# Substitutions in a minibinder against holo-[acyl-carrier-protein] synthase

The target is a Micrococcales holo-[acyl-carrier-protein] synthase, the enzyme that attaches phosphopantetheine to acyl carrier protein. The site is largely helical and combines arginines and other charged residues with leucines and a tryptophan.

Target sequence: MSTSSEPGGTAAGSTDGSTDGTTVAGRAFPPREDGRIVGVGIDVAQISRLEGLLERTPALGERLFAPEERELSLASRAARVAAKEAVGKALGHPGDFSWQDVTVQRTAVRRPYLVLRGATLAAAEELGVTHLHLSLSHDGDIATAIVVAERAEPSPTANTEVPR

Starting binder, 68 residues: MTLREQIEEAERAFARTDDDDVGEALLERMDDLMDRVDAEKEPDSVIDLALEVRFKFKRELQASRAAR

Folding the sequences together gives this model.
């Protein structure tokens, strides 16, 4: 004896149970802690405000920037501040890392990518981060960065070696 | 009050407020304290604290405005 199977009828047109269509059911997309995306961070830096801070507080440049970053243009340095902040936001530990733990490098075709070190690298590894994606932009007085942190499938046998 | 104590007081005041105008005033105070910390040649630990607290205020004000 098979169980009585309800004829599913039409798979489409299932608005009958949802009143007169006066209520539109939304679909929630809350943050996922078990998905591939560990986090997304975005930050905006005002270039002229950074200039003012650096002029007013000369020691700030040595605190915010690695030596190789200090010779960049002001707009590029502002984009680095935005990138450093965006990493913190993406990892969920914005107060935990040194500013010099995060630097931006470029590939041969000038695509930017992140290099992490120190406590910030350790935090990313603890979260299972296997990839960081970075985009930078600046226009006018605004520099911005976005970072996406992702983890691989749950097969943690692969150790990511830091390129030399 | 030492500059470190003034920074710590500003951080406690920021943690107690849910008023974005008060938070903005405290961020402006941190910019002034960072100038003083550098000018008075405070130890690295005080400079680092001022910087951390200043950017923490900025991040929290950004988040507060986005939530409202």
């Amino acid at each position: 004896m098979s169980t009585s199977s309800e004829p599913g009828g039409t798979a489409a047109g299932s608005t009958d149970g949802s009143t007169d269509g006066t209520t539109v059911a939304g679909r929630a997309f809350p943050p996922r802690e078990d998905g591939r995306i560990v986090g997304v961070g975005i930050d905006v830096a005002q270039i002229s405000r950074l200039e003012g801070l650096l002029e007013r507080t000369p020691a700030l440049g040595e605190r915010l920037f690695a030596p190789e970053e200090r010779e960049l243009s002001l707009a590029s340095r502002a984009a680095r501040v935005a990138a450093k902040e965006a990493v913190g936001k993406a990892l969920g530990h914005p107060g935990d890392f040194s500013w010099q733990d995060v630097t931006v490098q470029r590939t041969a075709v000038r695509r930017p990518y992140l290099v992490l070190r120190g406590a910030t690298l350790a935090a990313a590894e603890e979260l299972g981060v296997t990839h960081l994606h970075l985009s930078l932009s600046h226009d006018g007085d605004i520099a911005t960065a976005i970072v996406v942190a992702e983890r691989a499938e749950p097969s943690p046998t692969a150790n990511t070696e830091v390129p030399r | 009050m030492t500059l470190r104590e003034q920074i710590e007081e500003a951080e406690r005041a920021f943690a107690r407020t849910d008023d974005d105008d008060v938070g903005e005033a405290l961020l402006e105070r941190m910019d002034d304290l960072m100038d003083r910390v550098d000018a008075e040649k405070e130890p690295d630990s005080v400079i680092d604290l001022a910087l951390e607290v200043r950017f923490k205020f900025k991040r929290e004000l950004q988040a507060s405005r986005a939530a409202r």

All structures and effects on binding described here are computed, so they are plausible estimates and have not been measured. The binder meets the target with its second and third helices. Each design is compared with the parent sequence, meaning the best one up to that point.

## p.Leu51Ile

With p.Leu51Ile, computed binding goes up sharply. In helix 3, leucine lies against target Leu60, Leu64 and Trp99, whereas isoleucine meets Leu60 and Arg63. Binder Asp38 also gains packing and a hydrogen bond to the backbone of target Ala59, suggesting that the β-branched side chain lets the helices settle differently. This design becomes the parent sequence.

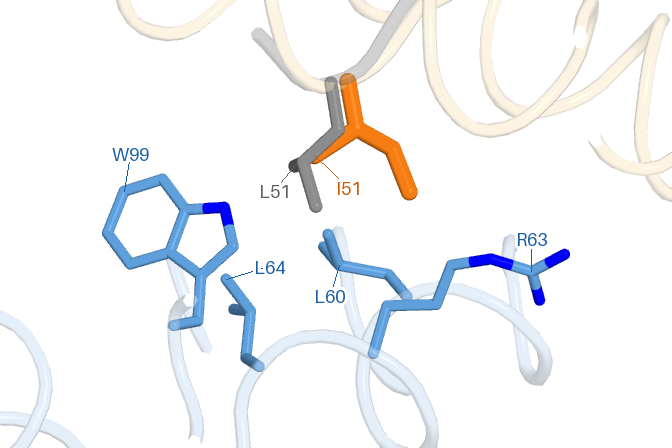
The p.Leu51Ile site, with the old side chain gray, the new one orange, and target Leu60, Arg63, Leu64 and Trp99 blue. Each close-up shows one of several predicted models, with close polar atoms joined by dashes; the text counts only contacts that most of the models share.

## p.Met34Leu

The substitution p.Met34Leu is predicted to be harmless but brings no gain, and it is not kept. Leucine preserves this helix 2 contact with target Leu60 and adds Thr57, so one medium-sized aliphatic side chain apparently stands in for another.

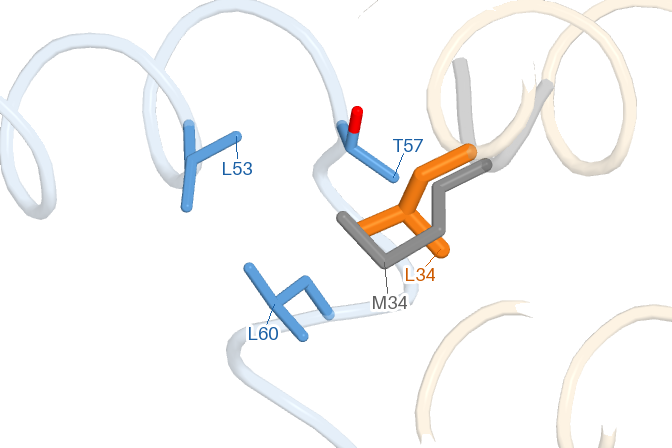
Binder p.Met34Leu beside target Leu53, Thr57 and Leu60.

## p.Asp38Tyr + p.Arg59Ala

The design with p.Asp38Tyr + p.Arg59Ala comes out behind in the prediction. Tyrosine reaches target Leu60 but gives up the hydrogen bond to the Ala59 backbone, while alanine loses the salt bridge to target Glu85. Either polar loss could outweigh the contacts gained elsewhere.

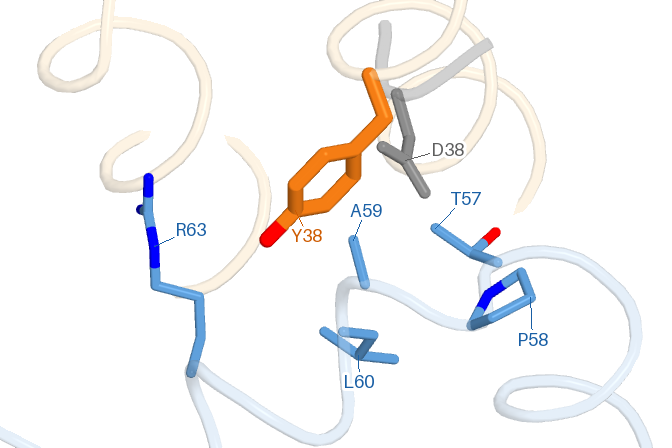
Binder p.Asp38Tyr with target Thr57, Ala59 and Leu60.

## p.Asp31His

Computed binding is essentially unchanged by p.Asp31His, and the parent sequence stays. In helix 2, histidine rests against target Arg49 and Leu53 without aspartate's salt bridge. Binder Glu28 replaces Glu24 in pairing with that arginine, which may compensate.

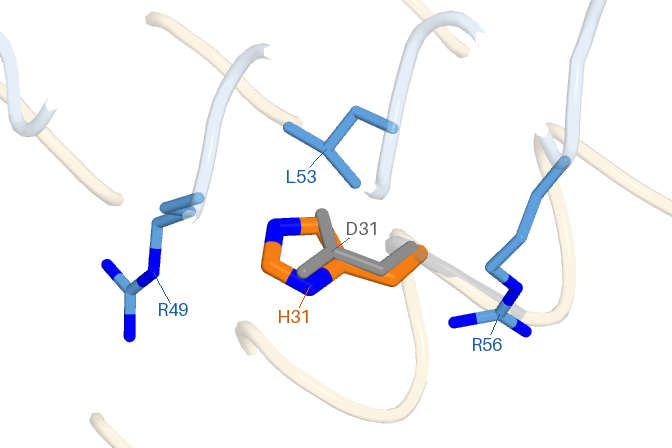
Target Arg49, Leu53 and Arg56 around binder p.Asp31His.

## p.Asp48Glu + p.Glu52Val

Together, p.Asp48Glu + p.Glu52Val are predicted to destabilize the complex severely. In the parent's helix 3, Asp48 pairs with target Arg63 and Glu52 touches target Phe97. The variant cannot be placed reliably, so the effects of lengthening one acid and removing the other remain unresolved.

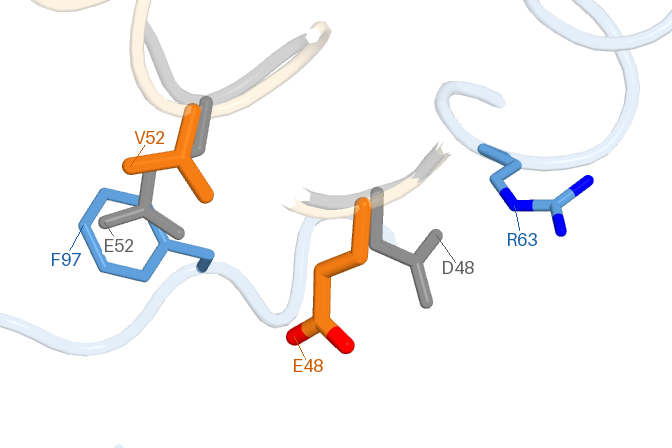
Binder p.Asp48Glu + p.Glu52Val overlaid on the parent's pose, with target Arg63 and Phe97.

## p.Glu28Ala + p.Gln62Arg

The pair p.Glu28Ala + p.Gln62Arg is computed to be highly unfavorable, leaving the binding mode uncertain. In the parent, Glu28 only grazes target Arg49, but Gln62 hydrogen-bonds to target Asp43 and Lys89. A long cation beside that lysine is a plausible cause, though it is not tested alone.

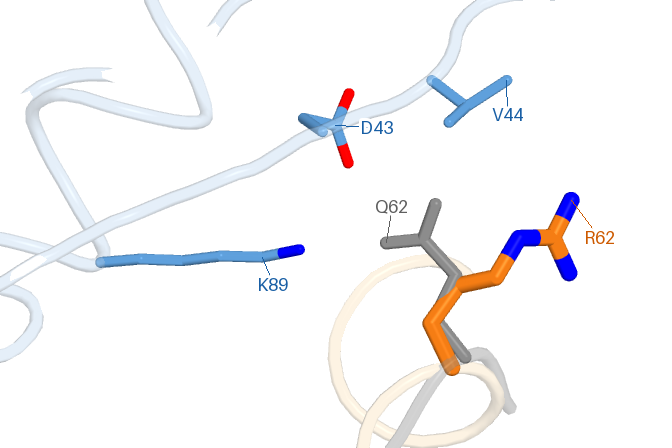
Binder p.Gln62Arg near target Asp43, Val44 and Lys89.

## p.Met34Gln + p.Asp44Tyr

Computed binding goes down steeply with p.Met34Gln + p.Asp44Tyr, and no dependable arrangement emerges. A polar amide replaces the methionine that covers target Leu60, and tyrosine removes a charge that pairs with target Arg63. This design cannot separate the two effects.

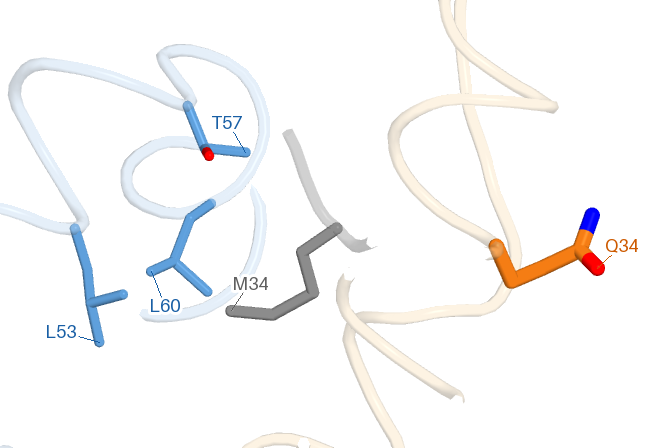
Binder p.Met34Gln superimposed on the parent's pose, with target Leu53, Thr57 and Leu60.

## p.Asp31Glu + p.Ile47Leu

The combination p.Asp31Glu + p.Ile47Leu is predicted to be helpful, and both substitutions are carried forward. Glutamate keeps the salt bridge to target Arg49 and the contact with Leu53. In helix 3, leucine touches target Arg63 as isoleucine does. These unchanged contacts do not explain the gain.

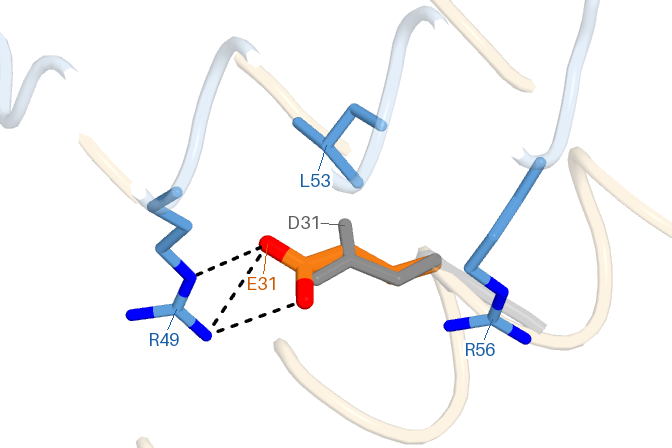
Binder p.Asp31Glu with target Arg49, Leu53 and Arg56.

## p.Asp48Gln

On its own, p.Asp48Gln is predicted to be very harmful, and the binder has no trustworthy placement. Glutamine is longer than aspartate and lacks the charge for a salt bridge to target Arg63, which suggests that this pairing anchors helix 3.

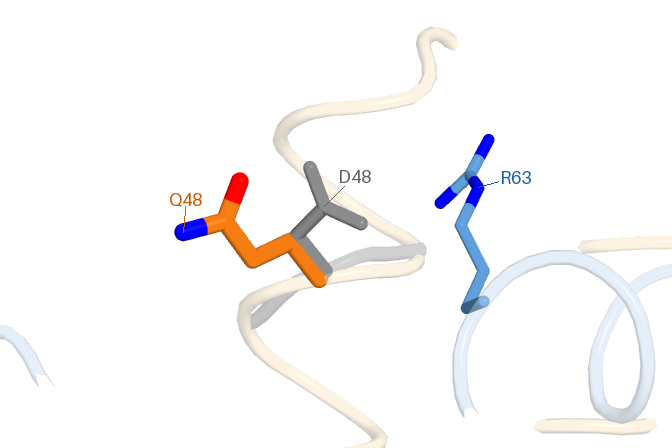
Binder p.Asp48Gln overlaid on the parent's pose beside target Arg63.

## p.Asp35Ala + p.Arg54Tyr

The design with p.Asp35Ala + p.Arg54Tyr comes out ahead in the prediction and becomes the parent sequence. Alanine still touches target Arg56 without the salt bridge, and its backbone hydrogen-bonds to target Thr57. Tyrosine removes a positive charge near target Arg49 and lies against Leu53. Reduced repulsion and a closer fit of helix 2 may both contribute.

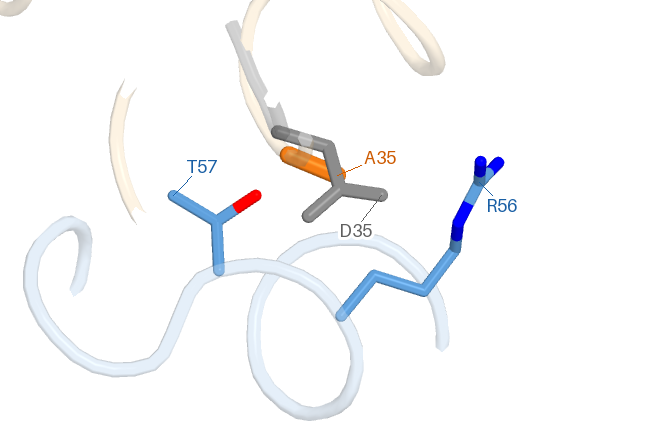
Target Arg56 and Thr57 beside binder p.Asp35Ala.

## p.Leu47Ile

The reversion p.Leu47Ile is computed to be neutral, so leucine stays. Either isomer only brushes target Ala59 and Arg63, and binder Met34 loses its packing without evident cost. This hints that p.Asp31Glu matters more in the earlier pair, although the background now differs.

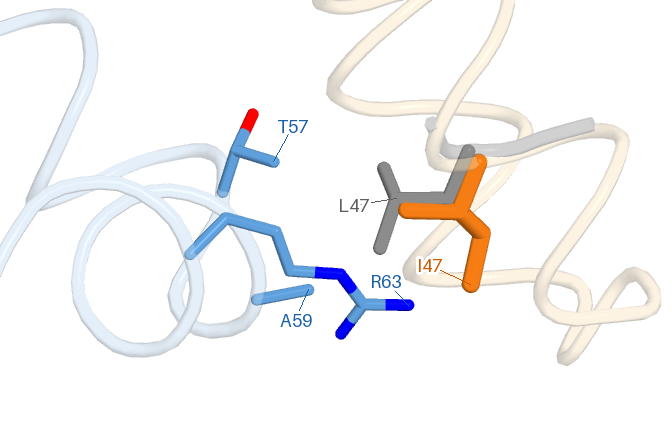
Binder p.Leu47Ile near target Thr57, Ala59 and Arg63.

## p.Asp38Glu + p.Asp44Pro

Computed binding holds level with p.Asp38Glu + p.Asp44Pro, and neither is kept. Glutamate retains the hydrogen bond to the backbone of target Ala59 and also reaches Pro58. Proline forfeits the salt bridge to target Arg63, which therefore seems less important from binder position 44 than from 48.

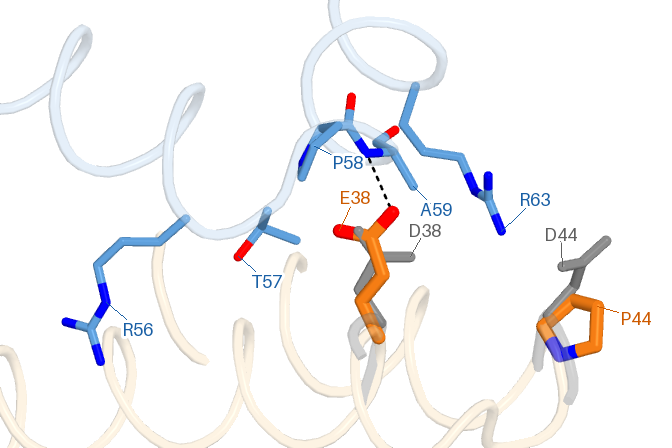
Binder p.Asp38Glu + p.Asp44Pro with target Thr57, Pro58, Ala59 and Arg63.

## p.Met34Tyr + p.Ala35Leu

With p.Met34Tyr + p.Ala35Leu, the design falls far behind in the prediction. Tyrosine leaves target Thr57 and Leu60 for Leu53, while leucine stays on target Arg56 but loses the backbone hydrogen bond to Thr57. Binder Asp32 and Asp38 also lose polar contacts, as though the added bulk displaces helix 2.

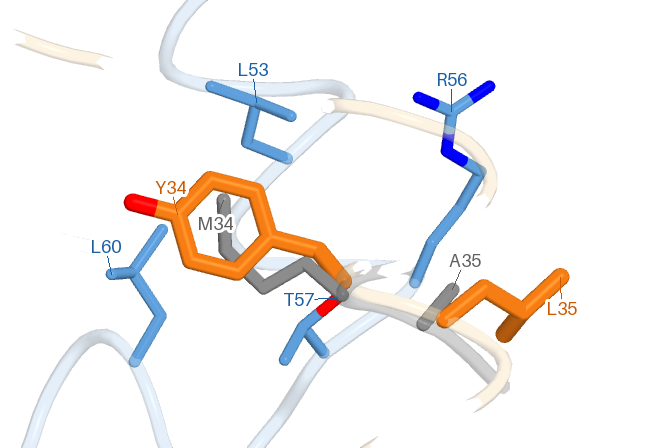
Target Leu53, Arg56, Thr57 and Leu60 around binder p.Met34Tyr + p.Ala35Leu.

## p.Asp32Trp + p.Tyr54Glu

The substitutions p.Asp32Trp + p.Tyr54Glu are computed to be unfavorable. Tryptophan trades a salt bridge with target Arg56 for packing, and glutamate trades contact with target Leu53 for a salt bridge to Arg49. Binder Glu24 and Leu27 lose hold of Arg49, so the new acid may merely compete with existing partners.

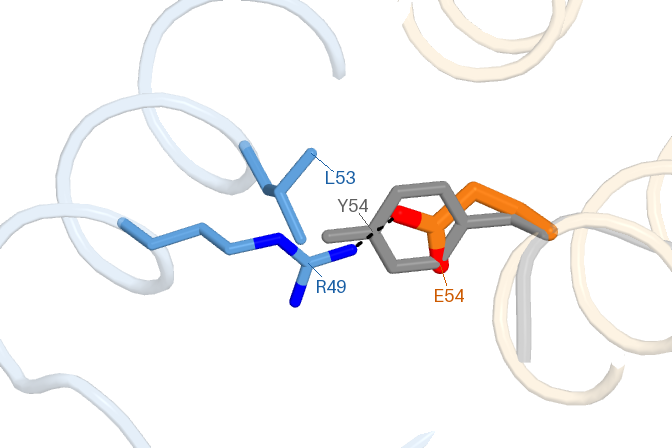
Binder p.Tyr54Glu with target Arg49 and Leu53.

## p.Glu31Gln + p.Arg59Ile

Computed binding goes down with p.Glu31Gln + p.Arg59Ile. Glutamine still touches target Leu53, and isoleucine meets target Glu85 and Lys89, but the salt bridges from these positions to target Arg49 and Glu85 disappear. Packing alone seems a poor replacement for charge pairing at one or both sites.

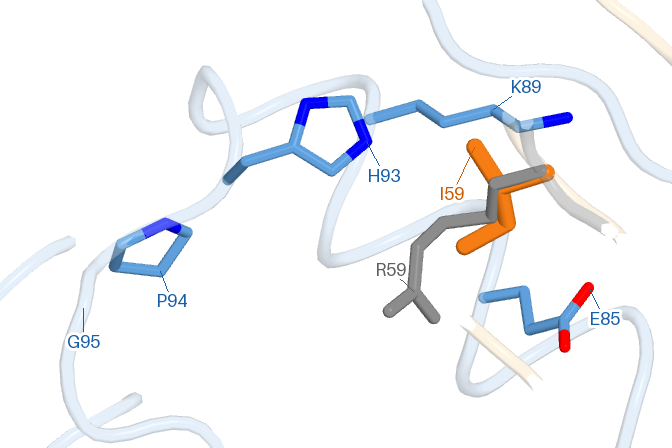
Binder p.Arg59Ile near target Glu85, Lys89 and Pro94.

## p.Asp44Lys + p.Tyr54Trp

The design with p.Asp44Lys + p.Tyr54Trp draws level in the prediction and is not adopted. Lysine replaces a salt bridge with a like charge near target Arg63, while tryptophan keeps tyrosine's contact with target Leu53 and adds Arg49. Both may be tolerated, or extra packing may offset the repulsion.

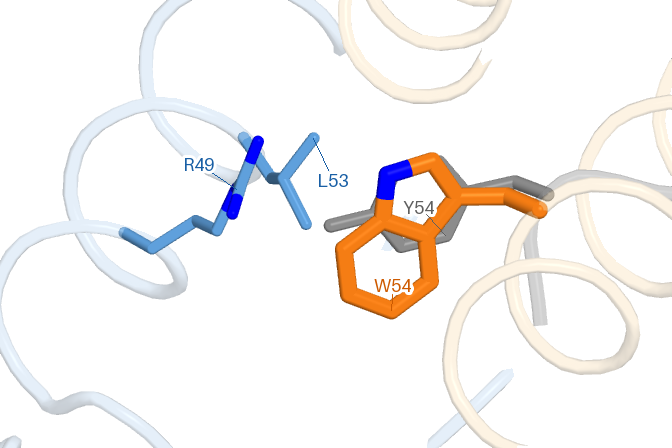
Target Arg49 and Leu53 beside binder p.Tyr54Trp.

## p.Leu27Glu + p.Ala35Asp

The helix 2 pair p.Leu27Glu + p.Ala35Asp is predicted to destabilize the complex. Glutamate turns packing against target Arg49 into a salt bridge, and aspartate restores one to target Arg56. However, binder Glu24 loses its pairing with Arg49, and binder Met34 leaves target Thr57 and Leu60, which may cost more than the acids provide.

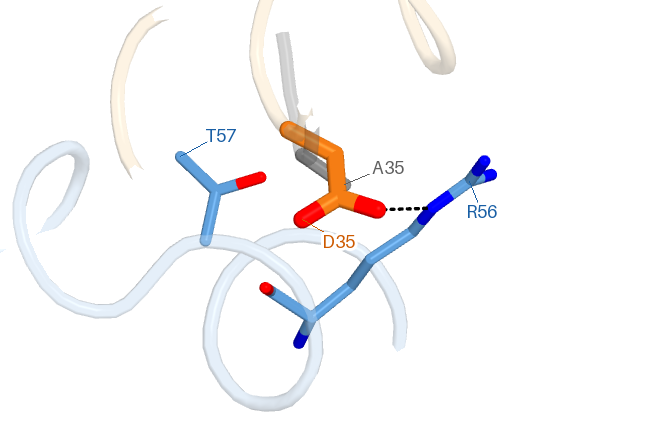
Binder p.Ala35Asp with target Arg56 and Thr57.

## p.Met34Gln + p.Phe55Ile

Combining p.Met34Gln + p.Phe55Ile is predicted to be severely harmful, with no reliable docking. In the parent, Met34 covers target Thr57 and Leu60, and Phe55 covers target Leu64 and Trp99. Weakened hydrophobic packing is a likely cause. Both designs with binder Gln34 fare badly, but neither isolates it.

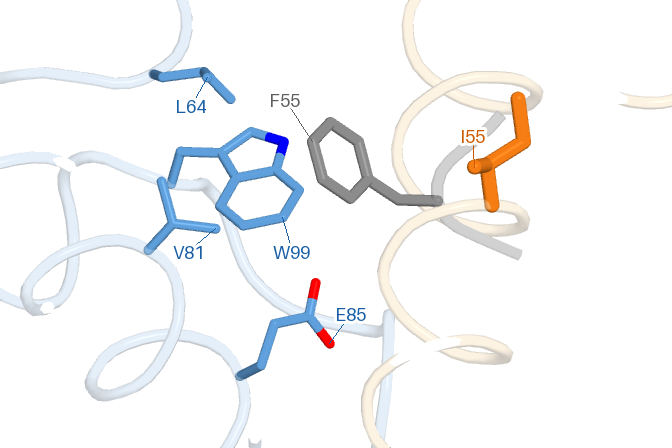
Binder p.Phe55Ile superimposed on the parent's pose, with target Leu64, Val81, Glu85 and Trp99.

## Final sequence and interface preferences

The best design carries p.Asp31Glu + p.Asp35Ala + p.Ile47Leu + p.Leu51Ile + p.Arg54Tyr and comes out far ahead of the start in the prediction.

Final binder: MTLREQIEEAERAFARTDDDDVGEALLERMEDLMARVDAEKEPDSVLDLAIEVYFKFKRELQASRAAR

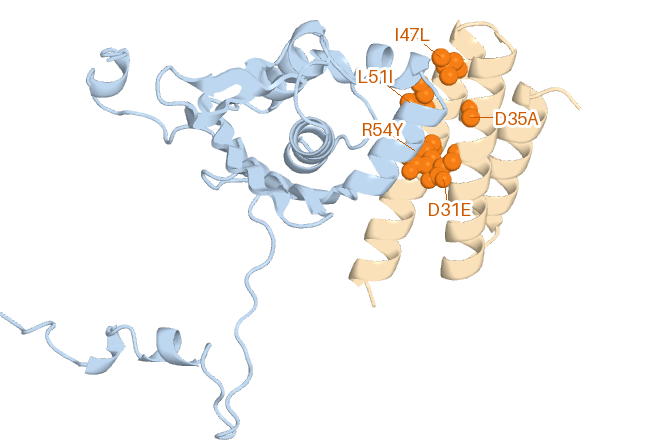
The final complex, with the target pale blue, the binder pale orange and side chains that differ from the start as orange spheres.

The predictions favor a hydrophobic center with a specific shape. On the binder, this means isoleucine over leucine at 51 and methionine or leucine at 34, both against target Leu60, with Phe55 retained against target Leu64 and Trp99. A small residue at binder position 35 does well in combination with an aromatic at 54 facing target Leu53.

Around this center, the predictions favor well-placed polar partners. Binder Asp48, opposite target Arg63, has the clearest support. Paired substitutions also point to keeping Glu31 for target Arg49, Asp32 for target Arg56, an acid at 38 for the target Ala59 backbone, Arg59 for target Glu85, and Gln62 for target Asp43 and Lys89. Binder positions 44 and 47 appear more permissive.

The changes to avoid, on these predictions, are neutralizing position 48, making 34 polar, enlarging 34 and 35 together, and adding acids near target Arg49 at the expense of packing.